# Nanobody variants against the aminoacyltransferase FemA

Target, FemA from Bacillales: MLKLAYIDLENLLEKQKEKTVSLYQALKEAEQKLQENPNSKKSKTKHQQVKQQLEKQEKKLAETEQLIETDGTILDLAAALYIYNEHEMYYLSSGSNPKYNAYMGAYRLQWEMIKFAKEHHIDRYNFYGITGDFSDGAEDAGV

Starting nanobody, numbered sequentially along its chain: EVQLVESGGGVVQPGGSLRLSCVASRISSILLYIAWYRQTPGNQRDWLATIFYTGSTKYADSVKGRFTVSRDNAKNTVYLQMNSLRPEDTALYYCRDGFNGYWGQGTLVTVSS

The two are predicted to dock like this:
Amino acid sequence: MLKLAYIDLENLLEKQKEKTVSLYQALKEAEQKLQENPNSKKSKTKHQQVKQQLEKQEKKLAETEQLIETDGTILDLAAALYIYNEHEMYYLSSGSNPKYNAYMGAYRLQWEMIKFAKEHHIDRYNFYGITGDFSDGAEDAGV
Amino acid sequence: EVQLVESGGGVVQPGGSLRLSCVASRISSILLYIAWYRQTPGNQRDWLATIFYTGSTKYADSVKGRFTVSRDNAKNTVYLQMNSLRPEDTALYYCRDGFNGYWGQGTLVTVSS
């Protein structure tokens, strides 16, 4: 059984845009309160906090748009090959794109496969690999 | 519905400067982020620069150091200052509202001696 983790950058961008609107509205509210009380330390601090949040969100938007332009709208994060019987699931082979490690594709695959094993009443999960990064977990393959 | 209007295009000699403007046609429109593009005949539109509401900017390597994007939120206007212009900068220049997906009609820049 081959499983793929991917991310849809158009969906991500849409969610980022929604948050950007919310932060823009919070900034306008903070600006209005500051205009009402220009010397308030509380109003100055809140305004700066919201502005910093919006700046961080704008950087996320820019990063996502850059990835769409260079890599397309669908990013393949990780792939793994699993086999199983009614008692055990084996993690045989995997690959991830290190360029996209920040999206945690390998963690997502392991989480989905643990949910799959529970749903299919598989009693054991066996890592069949002892070298490399954490996704290759060192475990006795002695079955 | 929001329309974007570019202006400031024209003919300039190599090494010259131009300043383009991008204005939303409705004053109630909010330019959350605006990108500049250019297009030559037969080619796709090339991204040049982006400016966000807070004033943060990003530039394509091909124009970094020569072009500067800025905004005046009170006038709902974004500017593209183009310096040290080259014949290869001859193109139709567009602004795009990246948030809503709207394009302007474009303004022509010609760099020739």

Every structure and binding effect described here is a computed prediction, not a measurement.

## The CDR1 side and its neighbors

Tyr33→Pro + Lys58→Asn versus the starting design, our first template: a large predicted advantage to the template. Tyr33 hydrogen-bonds to and packs against target Glu65, while Lys58 hydrogen-bonds to target Gln66. The variant has no reliable docked structure; proline cannot replace that hydrogen bond and may distort the backbone, but either change could be responsible.

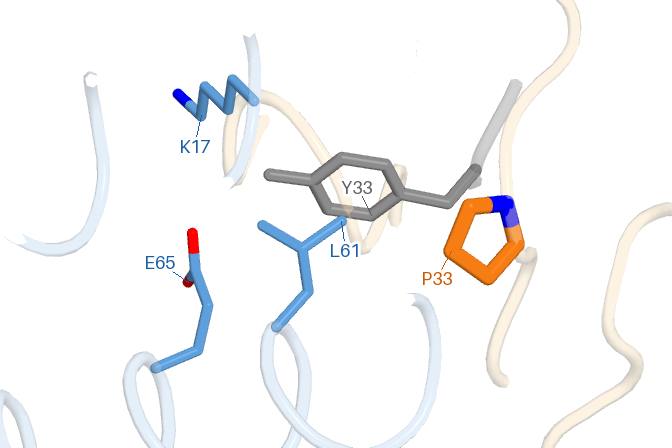
Tyr33→Pro near target Lys17, Leu61 and Glu65, with the old side chain gray, the new one orange and target residues blue. Dashes in these pictures mark polar contacts in a single prediction; the text follows the consensus of the predictions, so the two can differ.

Once Tyr33→Phe is introduced, the predicted interaction weakens. The model cannot place this variant confidently. Only a hydroxyl is removed, suggesting that target Glu65 needs the polar partner it supplied.

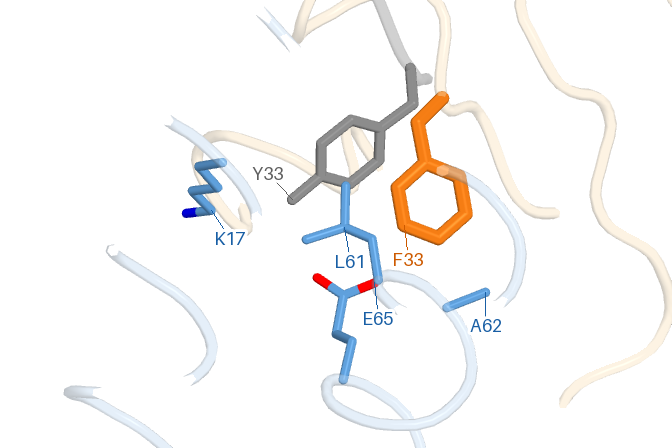
Tyr33→Phe beside target Lys17, Leu61, Ala62 and Glu65.

When you put Leu32→Phe into the binder, predicted affinity holds. Leucine rests on target Tyr24; the larger ring also reaches target Thr20 and Val21, and binder Tyr33 picks up target Leu61. The extra contacts bring no clear benefit, and Leu32 stays.

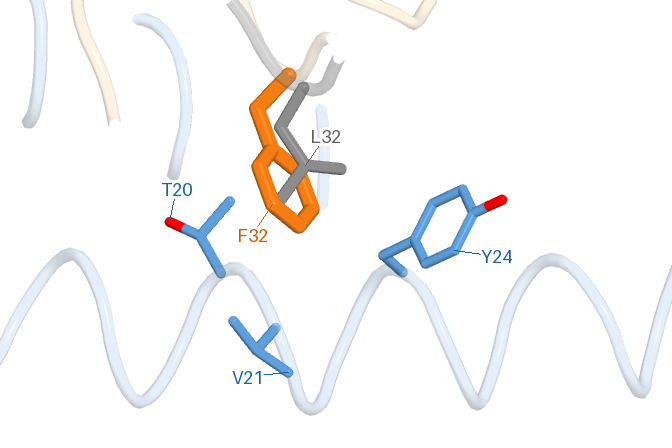
Leu32→Phe with target Thr20, Val21 and Tyr24.

Applied to the template, Ile30→Leu + Tyr53→Phe is predicted to disfavor binding. Both original residues pack against target Tyr24, and Tyr53 also meets target Leu27 and makes a backbone hydrogen bond to target Glu58. No dependable pose emerges, so the altered branching and the missing hydroxyl both remain suspects.

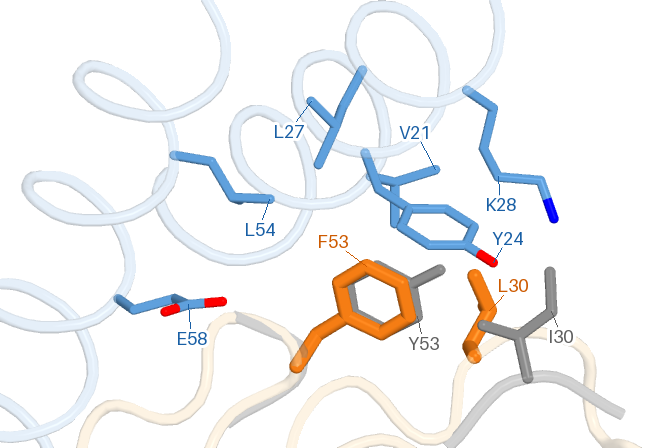
Ile30→Leu + Tyr53→Phe around target Tyr24, Leu27, Lys28 and Glu58.

With Tyr33→Phe + Gly98→Lys, the binder appears in the model to bind more tightly. Phe33 still packs against target Glu65, without the hydrogen bond. Where Gly98 only grazed target Lys17, Lys98 makes a backbone hydrogen bond to it and a salt bridge to Glu65. Since Tyr33→Phe alone was unfavorable, the lysine probably drives the gain by giving the carboxylate a charged partner. This variant becomes the template.

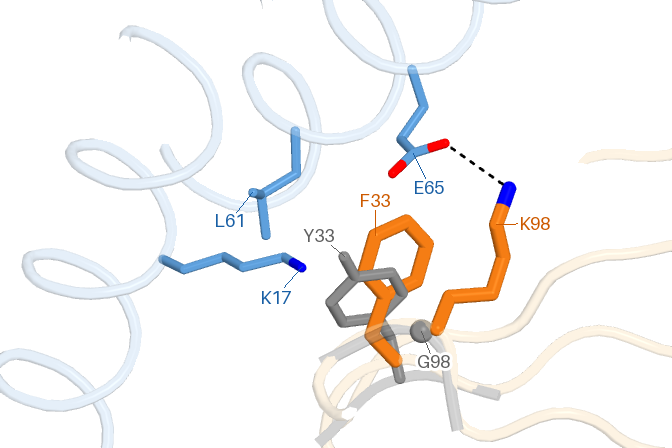
Tyr33→Phe + Gly98→Lys with target Lys17, Leu61 and Glu65.

## Positions 52 and 99

Phe52→Leu versus the template: a predicted tie. Phenylalanine covers target Glu58, Leu61 and Ala62, whereas leucine reaches only Glu58. Binder Tyr53 loses target Leu27, and Lys98 its backbone bond to target Lys17, but Phe99 now packs against Leu61, perhaps compensating. Phe52 stays.

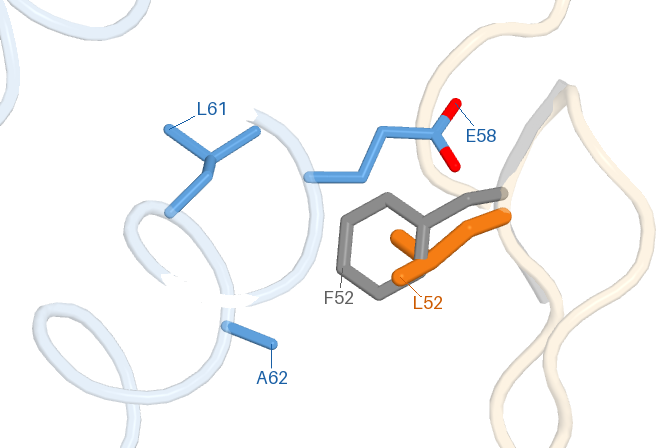
Phe52→Leu facing target Glu58, Leu61 and Ala62.

Once Phe99→Ile is introduced, the modelled interaction strengthens. Phenylalanine contacts target Lys17, Thr20 and Val21, with a backbone hydrogen bond to Lys17; isoleucine keeps only the Lys17 packing. Elsewhere, binder Leu32 gains target Val21, and Tyr53 trades packing on target Leu27 for a hydrogen bond to target Lys28. The smaller side chain may let the binder settle better. Ile99 joins the template.

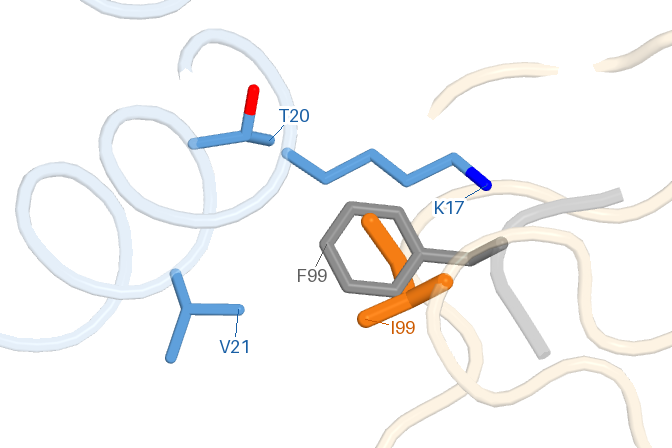
Phe99→Ile near target Lys17, Thr20 and Val21.

When you put Phe52→Leu into this updated template, predicted affinity falls. Contact with target Leu61 and Ala62 is lost again, leaving only target Glu58. This time there is no Phe99 to cover Leu61, which may explain why the same change now carries a cost.

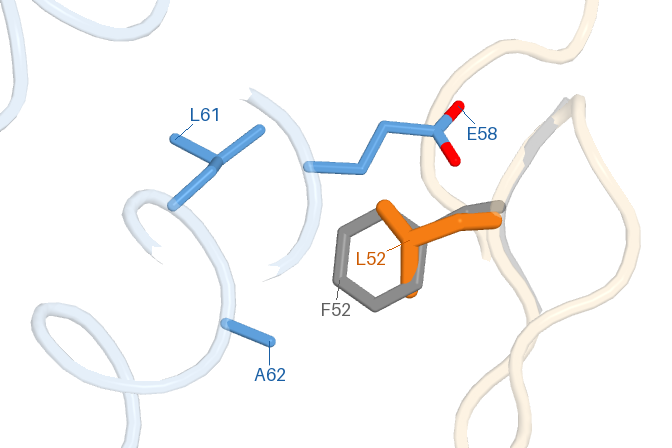
Phe52→Leu alongside target Glu58, Leu61 and Ala62.

## CDR2 and its partners in CDR3

Applied to the template, Thr54→Ser is predicted to be binding-neutral. Serine gives up threonine's packing against target Leu54, Glu55 and Glu58, but keeps both the backbone and side-chain hydrogen bonds to Glu58. The hydroxyl therefore seems to matter more than the methyl. Thr54 is retained.

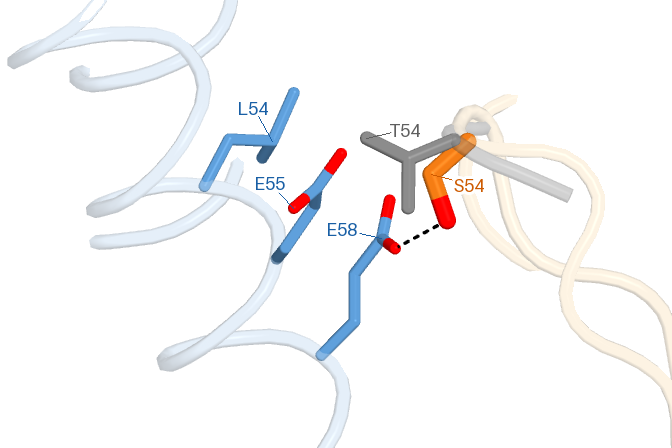
Thr54→Ser with target Leu54, Glu55 and Glu58.

With Tyr53→His, the binder is expected to bind far less tightly. Tyrosine packs against target Tyr24, hydrogen-bonds to target Lys28 and makes a backbone bond to target Glu58. The variant's placement is uncertain; the shorter, more polar histidine probably cannot serve both Tyr24 and Lys28.

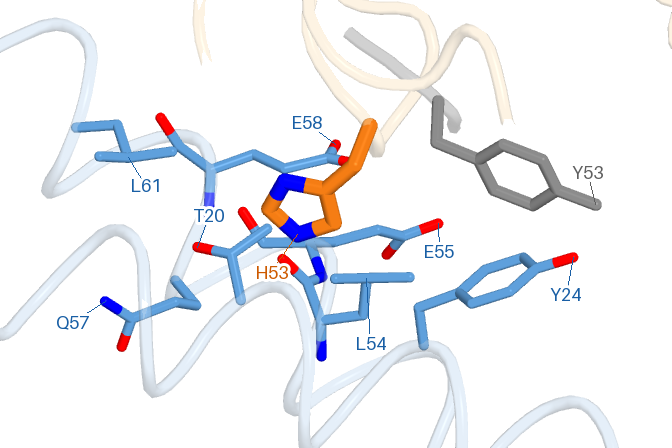
Tyr53→His laid onto the template's pose, near target Tyr24, Leu54, Glu58 and Leu61.

Phe52→Asp + Tyr53→Leu versus the template: a large predicted advantage to the template. Two aromatic contacts are removed together, and no trustworthy complex results. Aspartate would put negative charge beside target Glu58, while leucine cannot hydrogen-bond to target Lys28. Either could contribute.

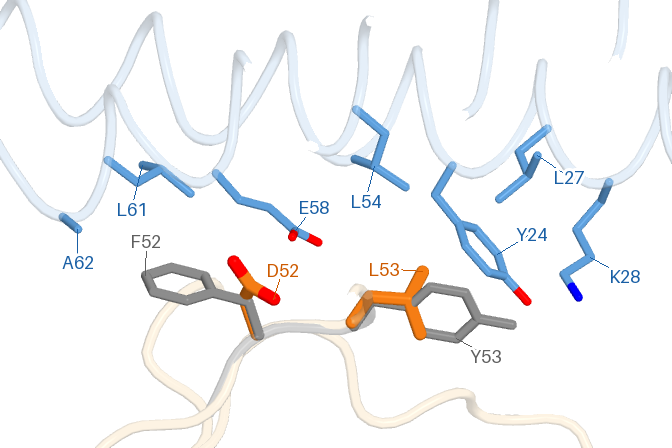
Phe52→Asp + Tyr53→Leu laid onto the template's pose, among target Tyr24, Lys28, Glu58 and Leu61.

Once Thr54→Leu + Ile99→Phe is introduced, the predicted interaction weakens. The binder's new leucine preserves threonine's packing and backbone bond but loses the side-chain hydrogen bond to target Glu58. Phe99 regains target Thr20 and Val21, while Phe33 loses target Leu61. Reversing the earlier favorable change at position 99 might alone explain the decline.

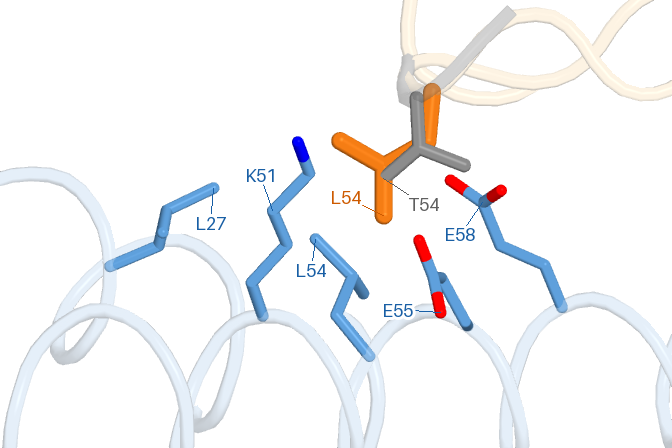
Thr54→Leu near target Leu54, Glu55 and Glu58.

When you put Lys58→Ser + Ile99→Asp into the binder, predicted affinity falls sharply. Position 58 only brushes target Ala62 and Gln66, before and after. Asp99 loses isoleucine's packing on target Lys17 and merely skims target Val21, and Tyr53 loses its bond to target Lys28. Replacing a hydrophobic contact with a charge looks the likelier cause, though neither change is tested alone.

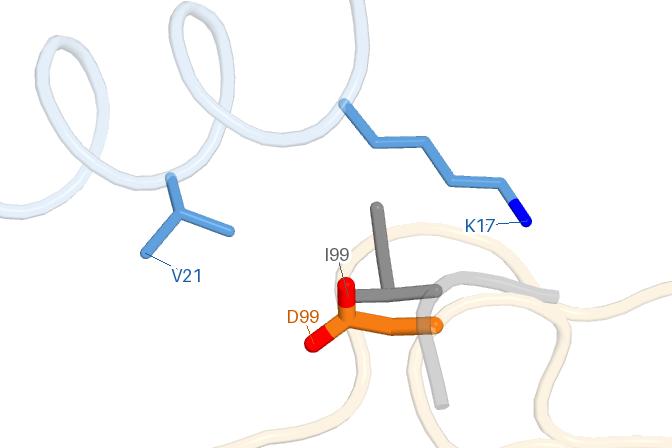
Ile99→Asp beside target Lys17 and Val21.

Applied to the template, Tyr53→Asp is predicted to disfavor binding strongly. The model finds no convincing arrangement. Aspartate might seem a partner for target Lys28, but it is short, lacks a ring to lay against target Tyr24 and brings negative charge near target Glu58.

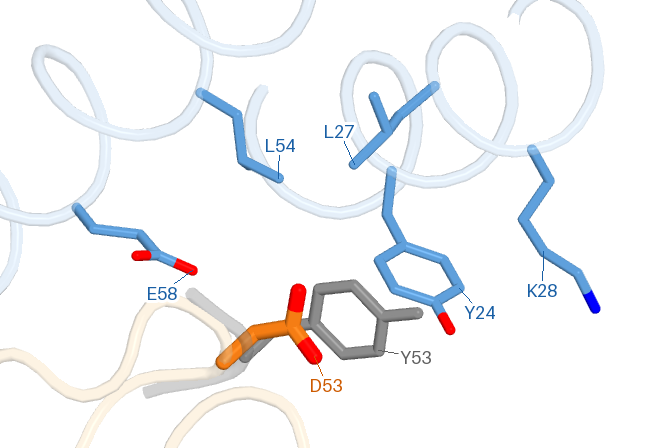
Tyr53→Asp among target Tyr24, Leu27, Lys28 and Glu58.

With Phe52→Tyr + Tyr53→His, the binder appears in the model to bind much less tightly. Its position is unresolved, so we cannot tell whether Tyr52 keeps phenylalanine's contacts with target Glu58, Leu61 and Ala62. His53 was already very costly alone, so this says little about Tyr52.

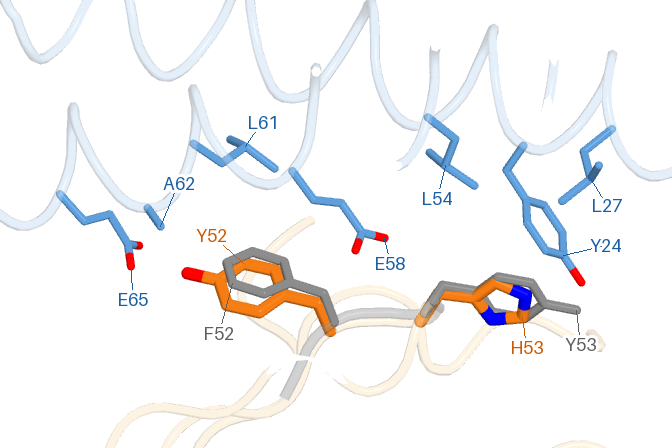
Phe52→Tyr + Tyr53→His near target Tyr24, Glu58, Leu61 and Ala62.

Phe52→Leu + Thr54→Lys versus the template: the prediction heavily favors the template. No credible pose is found. Leu52 alone already costs something here, and lysine, although opposite in charge to target Glu58, may be too long to reproduce threonine's close hydrogen bond to it.

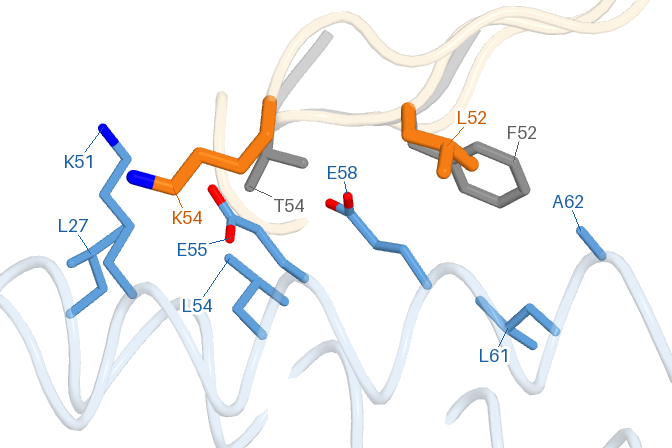
Phe52→Leu + Thr54→Lys laid onto the template's pose, with target Leu54, Glu55, Glu58 and Leu61.

Once Thr54→Asp + Lys98→His is introduced, the predicted interaction weakens greatly. The variant cannot be docked with confidence, and both changes plausibly hurt. Asp54 would face the acidic target residues Glu55 and Glu58, while the shorter, mostly uncharged His98 is a poor substitute in the salt bridge to target Glu65.

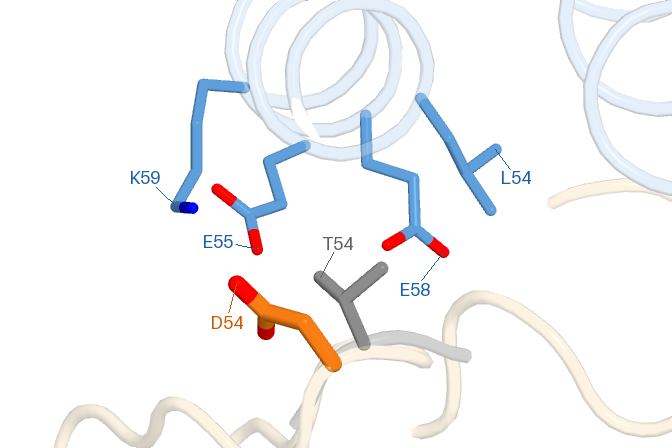
Thr54→Asp near target Leu54, Glu55, Glu58 and Lys59.

When you put Phe52→Leu + Ser56→Val into the binder, predicted affinity rises. Leu52 again keeps only target Glu58, but Val56 packs against target Glu58 and Lys59, where serine had no stable contact. Binder Phe33 gains target Lys17, and the framework joins in: Tyr37 hydrogen-bonds to target Glu69 and Trp47 packs against target Gln66. Binder Leu32 loses target Val21, and Thr54 loses target Glu55. Because Leu52 alone was unfavorable on this template, valine probably supplies the gain, at least alongside Leu52. Both changes are kept.

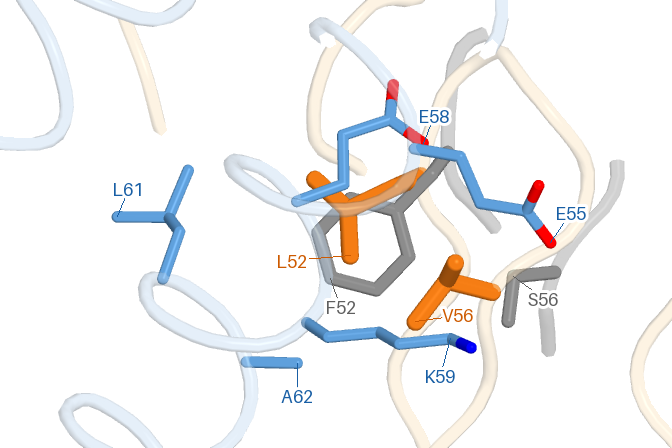
Phe52→Leu + Ser56→Val with target Glu58, Lys59, Leu61 and Ala62.

## The whole interface

The best design carries Tyr33→Phe + Phe52→Leu + Ser56→Val + Gly98→Lys + Phe99→Ile. Its interface is confidently modelled, and its predicted binding is far better than the starting design's.

Its sequence: EVQLVESGGGVVQPGGSLRLSCVASRISSILLFIAWYRQTPGNQRDWLATILYTGVTKYADSVKGRFTVSRDNAKNTVYLQMNSLRPEDTALYYCRDKINGYWGQGTLVTVSS

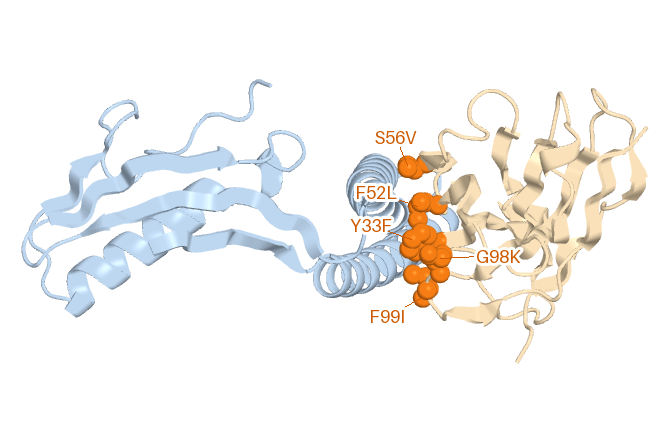
The final complex, with the target pale blue, the binder pale orange and side chains that differ from the start as orange spheres.

On this helical face of FemA, the predictions favor tyrosine at binder position 53, with its ring against target Tyr24 and Leu27 and its hydroxyl reaching target Lys28. They favor a small hydroxyl side chain at 54, threonine or serine, for target Glu58. Lysine suits 98, where it pairs with target Glu65 and Glu69; Phe33 is favored only in its company.

Around these polar anchors, the predictions favor hydrophobic packing: Ile30 and Leu32 on target Tyr24, isoleucine rather than phenylalanine at 99 by target Lys17 and Val21, and valine at 56 against target Glu58 and Lys59. With Ile99 present, leucine at 52 is favored only together with Val56.

They argue against replacing Tyr53 or leaving target Glu65 without a polar partner. Aspartate at 52, 54 or 99 and proline at 33 also look risky, though each appears only in a paired change. Added contacts alone do not guarantee better predicted binding.